# Mutating a minibinder against an SMI1-KNR4 protein

The target is an SMI1-KNR4 cell-wall protein from Bacillota.

Target sequence: MENIISVIKKLEGLRHSKGVSEIEIKSAEERLDLVFSADYKMYLENFGAISAKGIELTGLNVSSRINVVDVTLNERELNPNIPSNMYVIENIAIEGILILQNEKSEVFEARETGKMNKIHNNLSDYLSSYNSVI

Starting binder sequence: NKMSKEDKKVFKKAEKAIKKSEKEFKKREKELKKLIKKDPKNRKELEKELKDAQSRFKELRQFFFDYELFLLEKAQ

Backbone model:
Amino acid sequence: MENIISVIKKLEGLRHSKGVSEIEIKSAEERLDLVFSADYKMYLENFGAISAKGIELTGLNVSSRINVVDVTLNERELNPNIPSNMYVIENIAIEGILILQNEKSEVFEARETGKMNKIHNNLSDYLSSYNSVI
Amino acid sequence: NKMSKEDKKVFKKAEKAIKKSEKEFKKREKELKKLIKKDPKNRKELEKELKDAQSRFKELRQFFFDYELFLLEKAQ
């Protein structure tokens, strides 16, 4: 199994901010009233936020458009079907699609219709699906 | 976070521009989806136009996302 740090470092066109402290992560969890998964915490600690080809993950110590707390709180206000234990890891923006994760690392796709489907078991699997470049 | 005052000023202008573009895209996306439902004769052409608009908007989003991360890296 390839860990999240190794998967991210291999992404084409990777750009990232500064990794964040455990204190900053705990503060974010308290503001959202939830627990981040182990792989999302590791991602935040090492990268802060990332962009790569086809990938724009939320993070911390970034503007409200990218900040996982701000994005998640805003989407909870707009979409009552978003479970309180899930946080937004990517806002696709096309067709109102959101990518969400829970504390067990499970990755879900939510559509503006309210439909929600688990699509991956963890962040590494999610990001590796983008490595399938044509 | 620790961007210079000049970089923050430029970035705020860029944020306004992307917000405007997002609003315009969402409006156009809704319009095209309605047209696709109402006009089966032109559905294929309208779906292509929708995909093109979505692609252009995704590229714009990626650019501004990368720009923010570039400025944060510069400010370290």
């Amino acid at each position: 199994m390839e860990n999240i740090i190794s998967v991210i470092k291999k992404l084409e066109g990777l750009r990232h901010s500064k990794g964040v402290s455990e204190i900053e992560i705990k503060s974010a969890e308290e503001r959202l009233d939830l627990v981040f998964s182990a792989d999302y915490k590791m991602y935040l600690e090492n990268f802060g936020a990332i962009s790569a080809k086809g990938i724009e993950l939320t993070g911390l110590n970034v503007s409200s458009r990218i900040n996982v707390v701000d994005v998640t709180l805003n989407e909870r206000e707009l979409n009552p079907n978003i479970p309180s234990n899930m946080y937004v890891i990517e806002n696709i923006a096309i067709e109102g699609i959101l990518i969400l994760q829970n504390e067990k690392s499970e990755v879900f796709e939510a559509r503006e219709t309210g439909k929600m489907n688990k699509i991956h078991n963890n962040l590494s699997d999610y990001l590796s699906s983008y490595n399938s470049v044509i | 976070n620790k961007m210079s005052k000049e970089d923050k000023k430029v970035f705020k202008k860029a944020e306004k521009a992307i917000k405007k573009s997002e609003k315009e895209f969402k409006k156009r996306e809704k319009e095209l989806k309605k047209l696709i439902k109402k006009d089966p004769k032109n559905r294929k052409e309208l779906e292509k136009e929708l995909k093109d608009a979505q692609s252009r908007f995704k590229e714009l989003r990626q650019f501004f996302f990368d720009y923010e991360l570039f400025l944060l890296e510069k400010a370290q």

All structures and binding effects here are inferred by computation, not measured.

## Round 1: Glu15 to Asp, Glu22 to Lys, Gln62 to Met, Glu68 to Val

On the binder's first helix, Glu15 and Glu22 graze the target. On its second, Gln62 hydrogen-bonds to target Ala52 and Glu56, and Glu68 to target Ser63. Do these mutations compromise recognition?

Yes, predicted recognition suffers badly, and the starting binder remains the parent sequence. No reliable pose emerges to show which mutation is responsible.

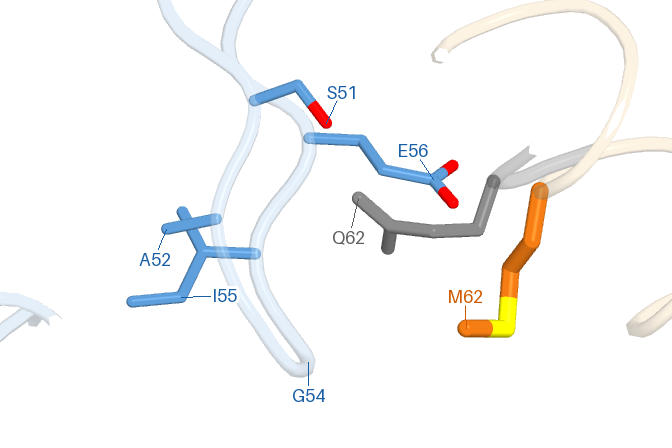
Gln62 to Met, with the old side chain gray, the new one orange, and target residues including Ala52 and Glu56 blue. These views use one predicted model apiece and draw its polar contacts as dashes; the text follows the consensus of the predictions, so the two can differ.

## Round 2: Ile18 to Val, Lys58 to Pro, Gln62 to Glu, Glu68 to Asp

Binder Ile18 rests against target Arg65 and Lys58 against target Ile94, while Gln62 and Glu68 supply hydrogen bonds. Does this set raise, lower or preserve binding?

It sharply lowers predicted binding, leaving no trustworthy pose. Proline may disrupt the second helix, although its effect is not isolated.

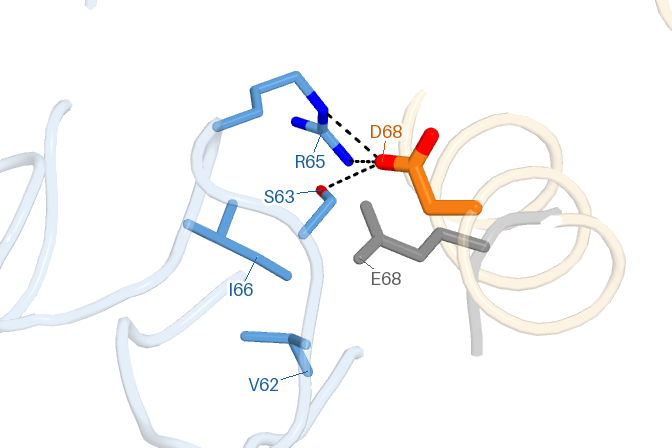
Glu68 to Asp beside target Ser63, Arg65 and Ile66.

## Round 3: Phe11 to Tyr

Phe11, on the binder's first helix, lies against target Ser63. Does the tyrosine variant hold on more tightly?

Seemingly not; its modelled grip stays similar, and the parent sequence stands. Tyrosine touches the same serine, suggesting that the added hydroxyl contributes little.

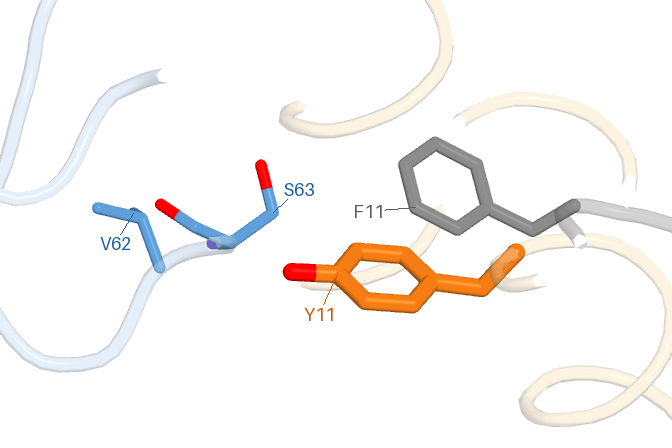
Phe11 to Tyr near target Val62 and Ser63.

## Round 4: Asn1 to Tyr, Glu22 to Tyr, Asp66 to Tyr

The binder's terminal Asn1 has no steady partner, Glu22 brushes target Arg65, and Asp66 hydrogen-bonds to target Ser51. Do three tyrosines strengthen binding?

No, predicted binding weakens. The tyrosines reach target Lys18, Ala93 and Arg15 respectively, but perhaps fail to repay the loss of two acids near target arginines.

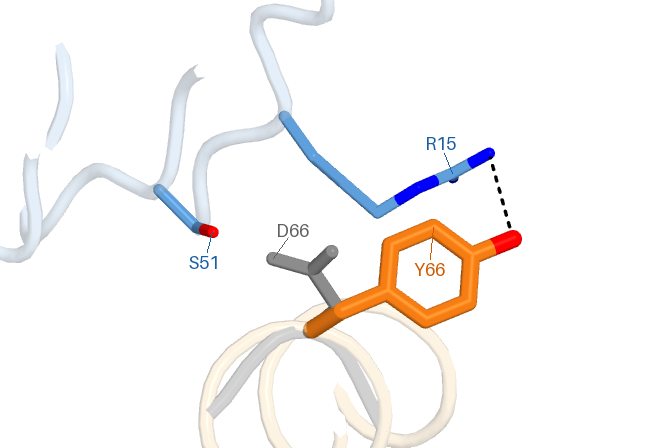
Asp66 to Tyr with target Arg15 and Ser51.

## Round 5: Glu15 to His, Phe57 to Val, Phe70 to Ile

Binder Glu15 skims target Ser63, Phe57 skims target Ala93 and Ile94, and Phe70 leans on target Arg15. Do these mutations impair binding?

Yes, computed binding is severely impaired. Losing two aromatic rings may cost packing, but there is no dependable pose to check.

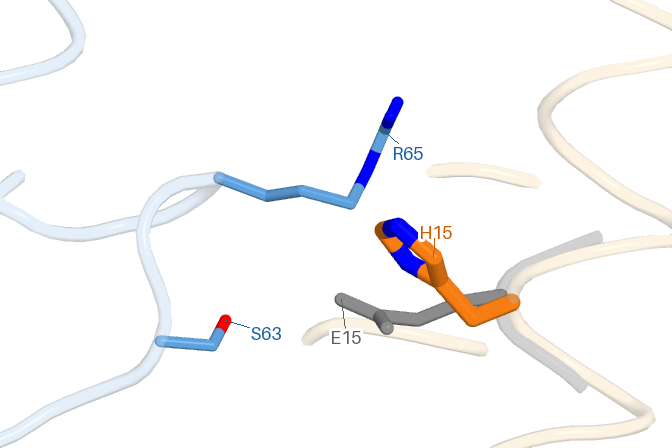
Glu15 to His near target Ser63 and Arg65.

## Round 6: Glu68 to Met

Binder Glu68 hydrogen-bonds to target Ser63 and presses against target Ile66. Does the methionine variant bind less or more avidly?

More avidly, by prediction, and it becomes the parent sequence. Met68 keeps the contact with target Ile66, while binder Glu15 takes over hydrogen bonding to target Ser63. A flexible nonpolar chain probably suits the isoleucine better than a carboxylate, which is costly to withdraw from water.

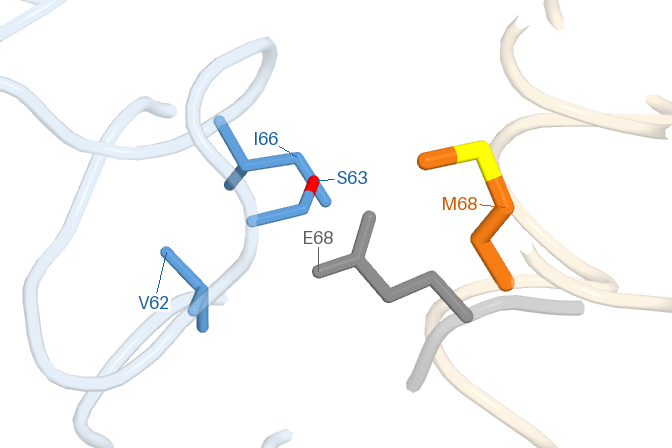
Glu68 to Met beside target Val62, Ser63 and Ile66.

## Round 7: Lys33 to Asn, Arg61 to Gln, Met68 to Phe, Leu72 to Phe

Binder Arg61 forms a salt bridge with target Glu56 and hydrogen-bonds to the backbone of target Asn91 and Ile92. Binder Lys33 grazes target Glu95, Met68 meets target Ile66, and Leu72 meets target Ser17 and Val62. Do the replacements compromise recognition?

Yes, predicted recognition falls steeply, and the pose shifts. Gln61 hardly reaches target Glu56, and Phe68 lies against target Arg65 instead. Lost charge and added bulk may both contribute.

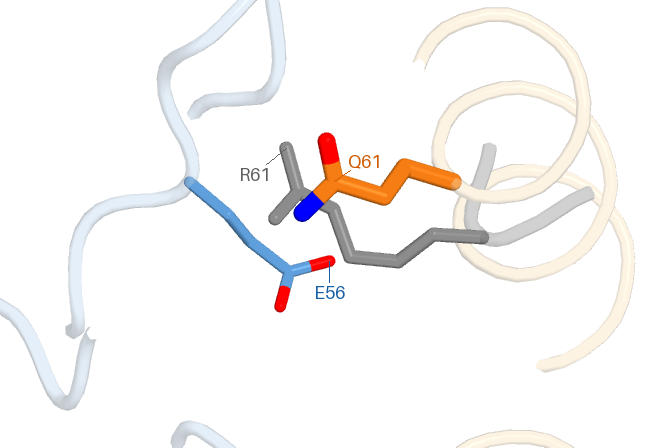
Arg61 to Gln near target Glu56, with the old binder laid onto the new pose.

## Round 8: Ile18 to Phe, Glu22 to Lys, Gln62 to Glu

Binder Ile18 touches target Arg65, with which Glu22 now forms a salt bridge. Binder Gln62 hydrogen-bonds to the backbone of target Ala52 and Gly54. Is binding raised, lowered or preserved?

It is predicted to be far lower, with no credible pose. Repulsion is plausible, since Lys22 would face target Arg65 and Glu62 would neighbor target Glu56.

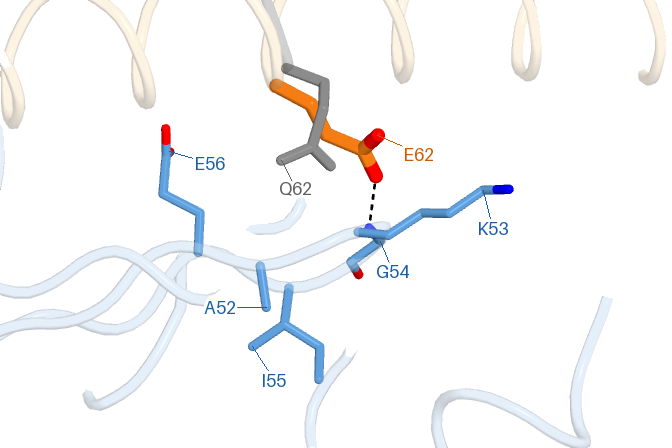
Gln62 to Glu beside target Ala52, Gly54 and Glu56.

## Round 9: Arg61 to His, Phe70 to Gly, Gln76 to Glu

Binder Arg61 pairs with target Glu56, Phe70 contacts target Arg15, and terminal Gln76 hydrogen-bonds to the backbone of target His16 and Ser17. Does this variant hold on more tightly?

Seemingly not; its modelled grip loosens drastically, and its placement is uncertain. Histidine may lack the reach and charge needed, while glycine may destabilize the helix.

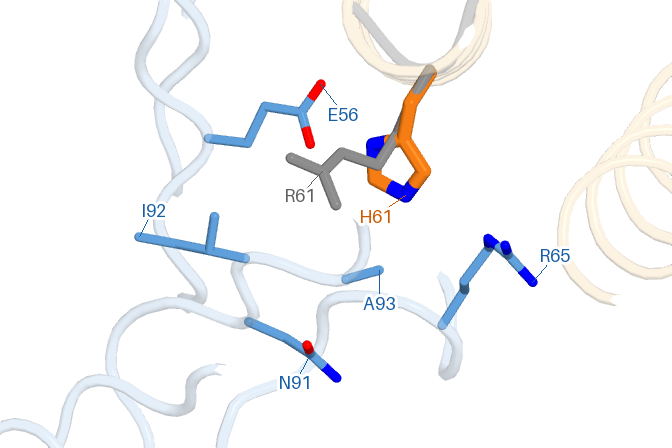
Arg61 to His with target Glu56, Asn91 and Ile92.

## Round 10: Lys26 to Arg, Gln54 to Met, Leu72 to Val

Lys26, on the binder's first helix, makes no lasting target contact. On the second, Gln54 touches target Ile94, and Leu72 target Ser17 and Val62. Do these mutations strengthen binding?

Yes, predicted binding strengthens, and all three enter the parent sequence. Arg26 gains a salt bridge to target Glu112, Met54 gives target Ile94 a nonpolar partner, and Val72 retains target Ser17. The first two are plausible contributors, though neither is tested alone.

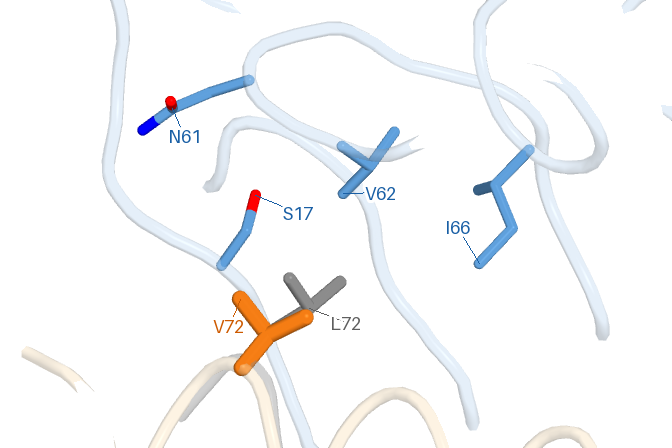
Leu72 to Val near target Ser17 and Val62.

## Round 11: Phe64 to Ser

Phe64, on the binder's second helix, has no consistent target contact. Does serine impair binding?

Yes, computed binding is impaired, despite a new hydrogen bond to target Arg65. Binder Phe57 loses contact with target Ile94, and binder Arg61 sits near the like charge of target Arg65. These rearrangements may outweigh the bond in this parent sequence.

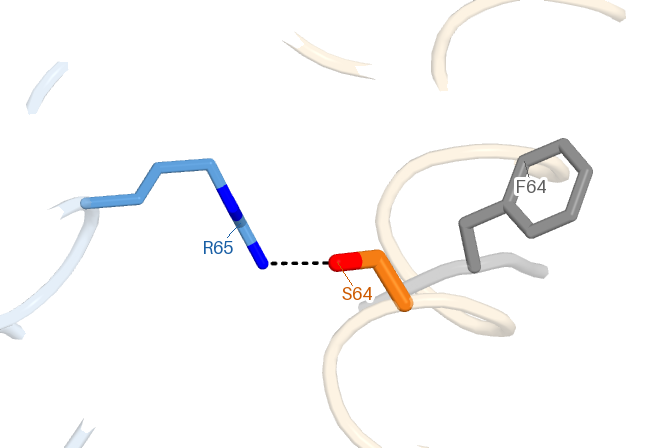
Phe64 to Ser beside target Arg65.

## Round 12: Glu22 to Lys, Met54 to Arg, Gln62 to Glu

Binder Glu22 pairs with target Arg65, Met54 rests on target Ile94, and Gln62 hydrogen-bonds to the backbone of target Gly54. Does this variant bind less or more avidly?

Far less avidly, by prediction, with no reliable pose. It shares Lys22 and Glu62 with round 8, again suggesting mismatched charges, though arginine beside the target's isoleucine could also hurt.

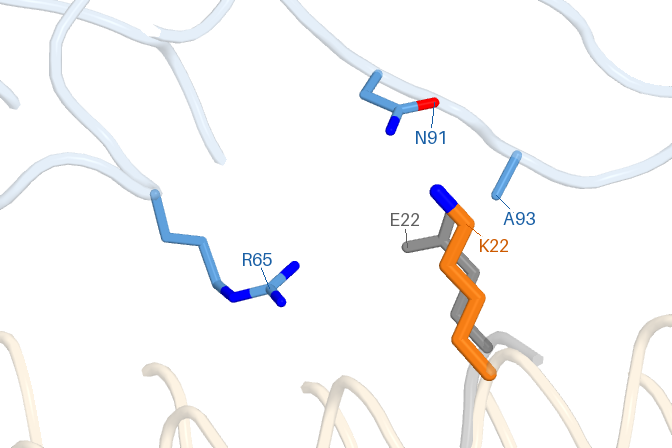
Glu22 to Lys near target Arg65, Asn91 and Ala93, with the variant laid onto the earlier pose.

## Round 13: Arg61 to Lys, Asp66 to Gln, Val72 to Gln, Glu73 to Gln

Binder Asp66 and Glu73 both form salt bridges with target Arg15, while Arg61 pairs with target Glu56 and Val72 touches target Ser17. Do these mutations compromise recognition?

Yes, predicted recognition declines. Lys61 preserves its salt bridge, but Gln66 turns to target Ser51 and Gln73 only brushes target His16. Neutralizing both partners of target Arg15 is a likely cost.

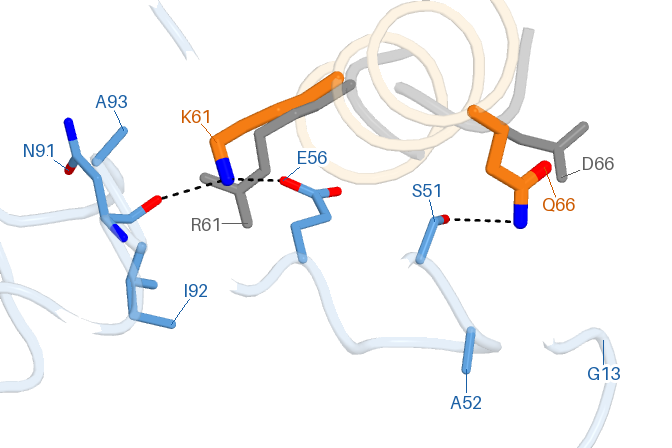
Arg61 to Lys and Asp66 to Gln with target Ser51, Glu56 and Asn91.

## Round 14: Glu15 to Leu, Arg61 to Ser, Gln62 to Asn, Gln76 to Asn

Binder Glu15 hydrogen-bonds to target Ser63, Arg61 and Gln62 bond to target backbone, and Gln76 lies against target Ser17 and Lys18. Does this set raise, lower or preserve binding?

It greatly lowers expected binding, and no convincing pose remains. The shorter polar side chains may miss their partners, and leucine's side chain cannot hydrogen-bond.

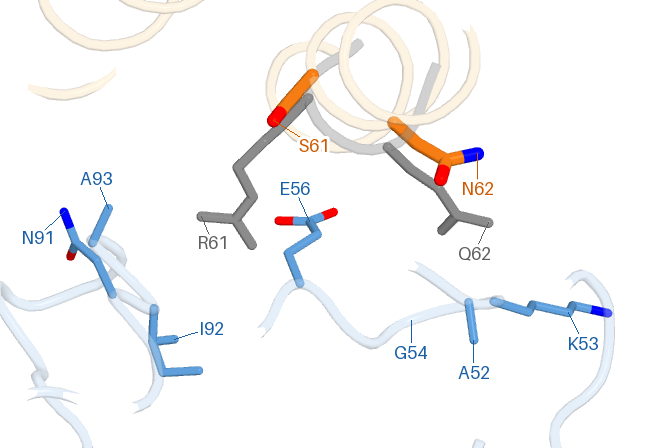
Gln62 to Asn and Arg61 to Ser near target Gly54, Glu56 and Asn91, laid onto the earlier pose.

## Round 15: Glu73 to Leu

Late in the binder's second helix, Glu73 pairs with target Arg15 and hydrogen-bonds to the backbone of target His16. Does the leucine variant hold on more tightly?

Seemingly not; its modelled grip loosens severely, leaving no dependable pose. Leucine can make neither polar interaction, so this single mutation suggests that the glutamate is an anchor.

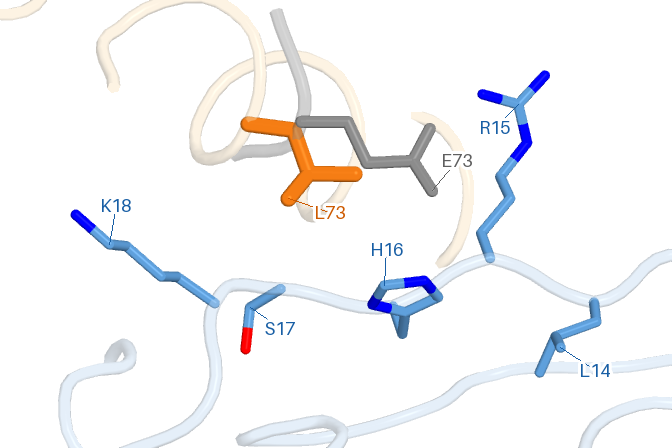
Glu73 to Leu beside target Arg15 and His16.

## Round 16: Glu29 to Arg, Arg61 to Lys, Asp66 to Asn, Glu73 to Gln

Binder Glu29 hydrogen-bonds to the backbone of target Glu95, Arg61 pairs with target Glu56, and Asp66 and Glu73 hold target Arg15. Do these mutations impair binding?

Yes, predicted binding is heavily impaired, and the pose is unresolved. As in round 13, target Arg15 loses both acids, and the charge reversal at binder position 29 may add to the damage.

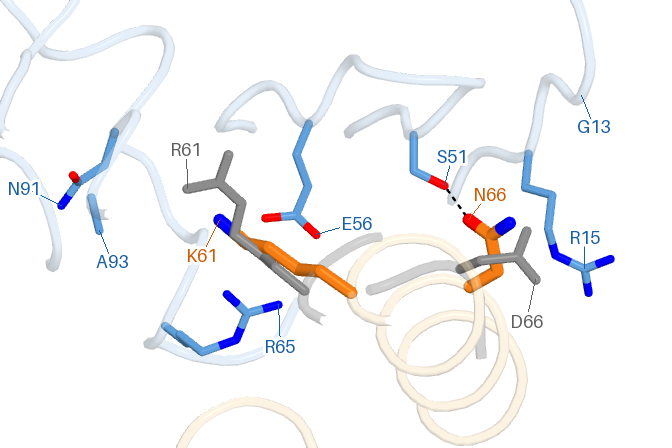
Arg61 to Lys and Asp66 to Asn with target Arg15, Ser51 and Glu56.

## Round 17: Phe11 to Leu, Ile18 to His, Phe64 to Ser, Val72 to Ile

Binder Phe11, Ile18 and Val72 touch target Ser63, Arg65 and Ser17 respectively, while Phe64 has no steady partner. Does this variant bind less or more avidly?

More avidly, by prediction, and it becomes the parent sequence. Leu11 and His18 keep the old partners, Ser64 hydrogen-bonds to target Arg65, and Ile72 grazes target Asn61 and Val62. Binder Glu15 and Glu22 gain hydrogen bonds, although Arg61 loses its salt bridge. Phe64 to Ser is unfavorable alone, so its companions apparently offset or alter its effect; the contacts do not reveal how.

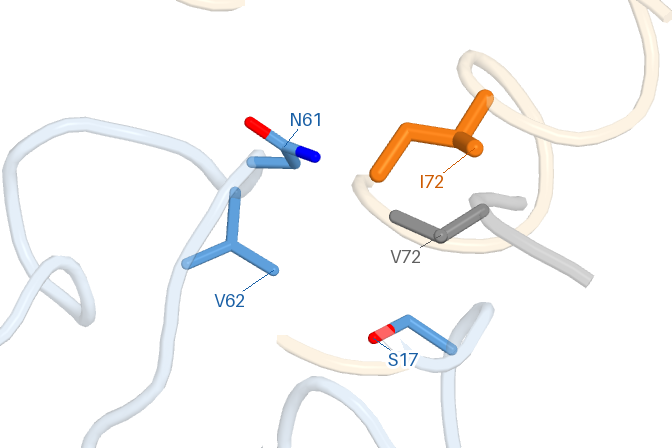
Val72 to Ile near target Ser17, Asn61 and Val62.

## Round 18: Glu22 to Ile

Binder Glu22 now hydrogen-bonds to target Asn91 and rests against target Ala93. Does isoleucine compromise recognition?

Yes, predicted recognition weakens, and the parent sequence stays. Ile22 scarcely reaches the alanine and cannot replace the hydrogen bond, which probably explains the loss.

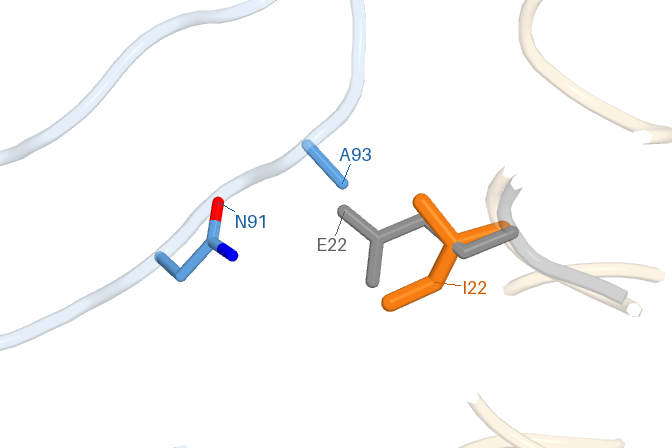
Glu22 to Ile beside target Asn91 and Ala93.

## What does this target want from a binder?

The best design comes from round 17 and is predicted to bind far better than the start. It carries Phe11 to Leu, Ile18 to His, Lys26 to Arg, Gln54 to Met, Phe64 to Ser, Glu68 to Met and Leu72 to Ile.

Final binder sequence: NKMSKEDKKVLKKAEKAHKKSEKEFRKREKELKKLIKKDPKNRKELEKELKDAMSRFKELRQFSFDYMLFLIEKAQ

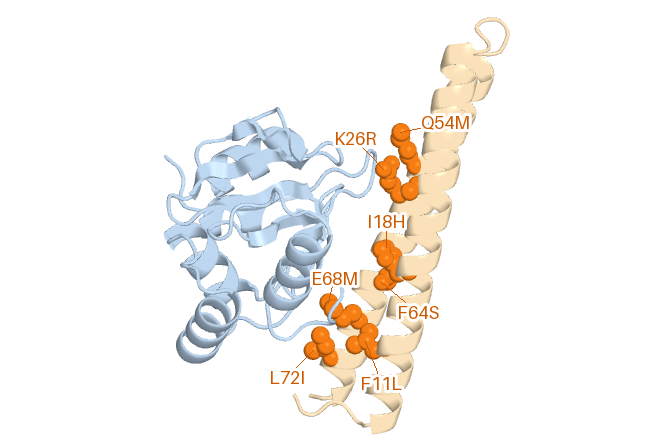
The final complex, with the target pale blue, the binder pale orange, and side chains that differ from the start as orange spheres.

Judging from single mutations, the predictions favor binder Glu73 for target Arg15, a hydrogen-bonding Glu22 near target Asn91, and a flexible, nonpolar Met68 against target Ile66.

Combined mutations give less direct support for binder Asp66 beside target Arg15, Arg26 near target Glu112, Met54 on target Ile94, and long hydrogen-bond donors at positions 61 and 62. Binder Phe25 and Phe65, never mutated, supply aromatic packing on target Ile94 and around target Ile50, respectively.

The predictions disfavor aliphatic replacements for the binder's Glu22 and Glu73, serine introduced alone at 64, and combinations that shorten Arg61, pair Lys22 with Glu62, or put proline or glycine in the second helix.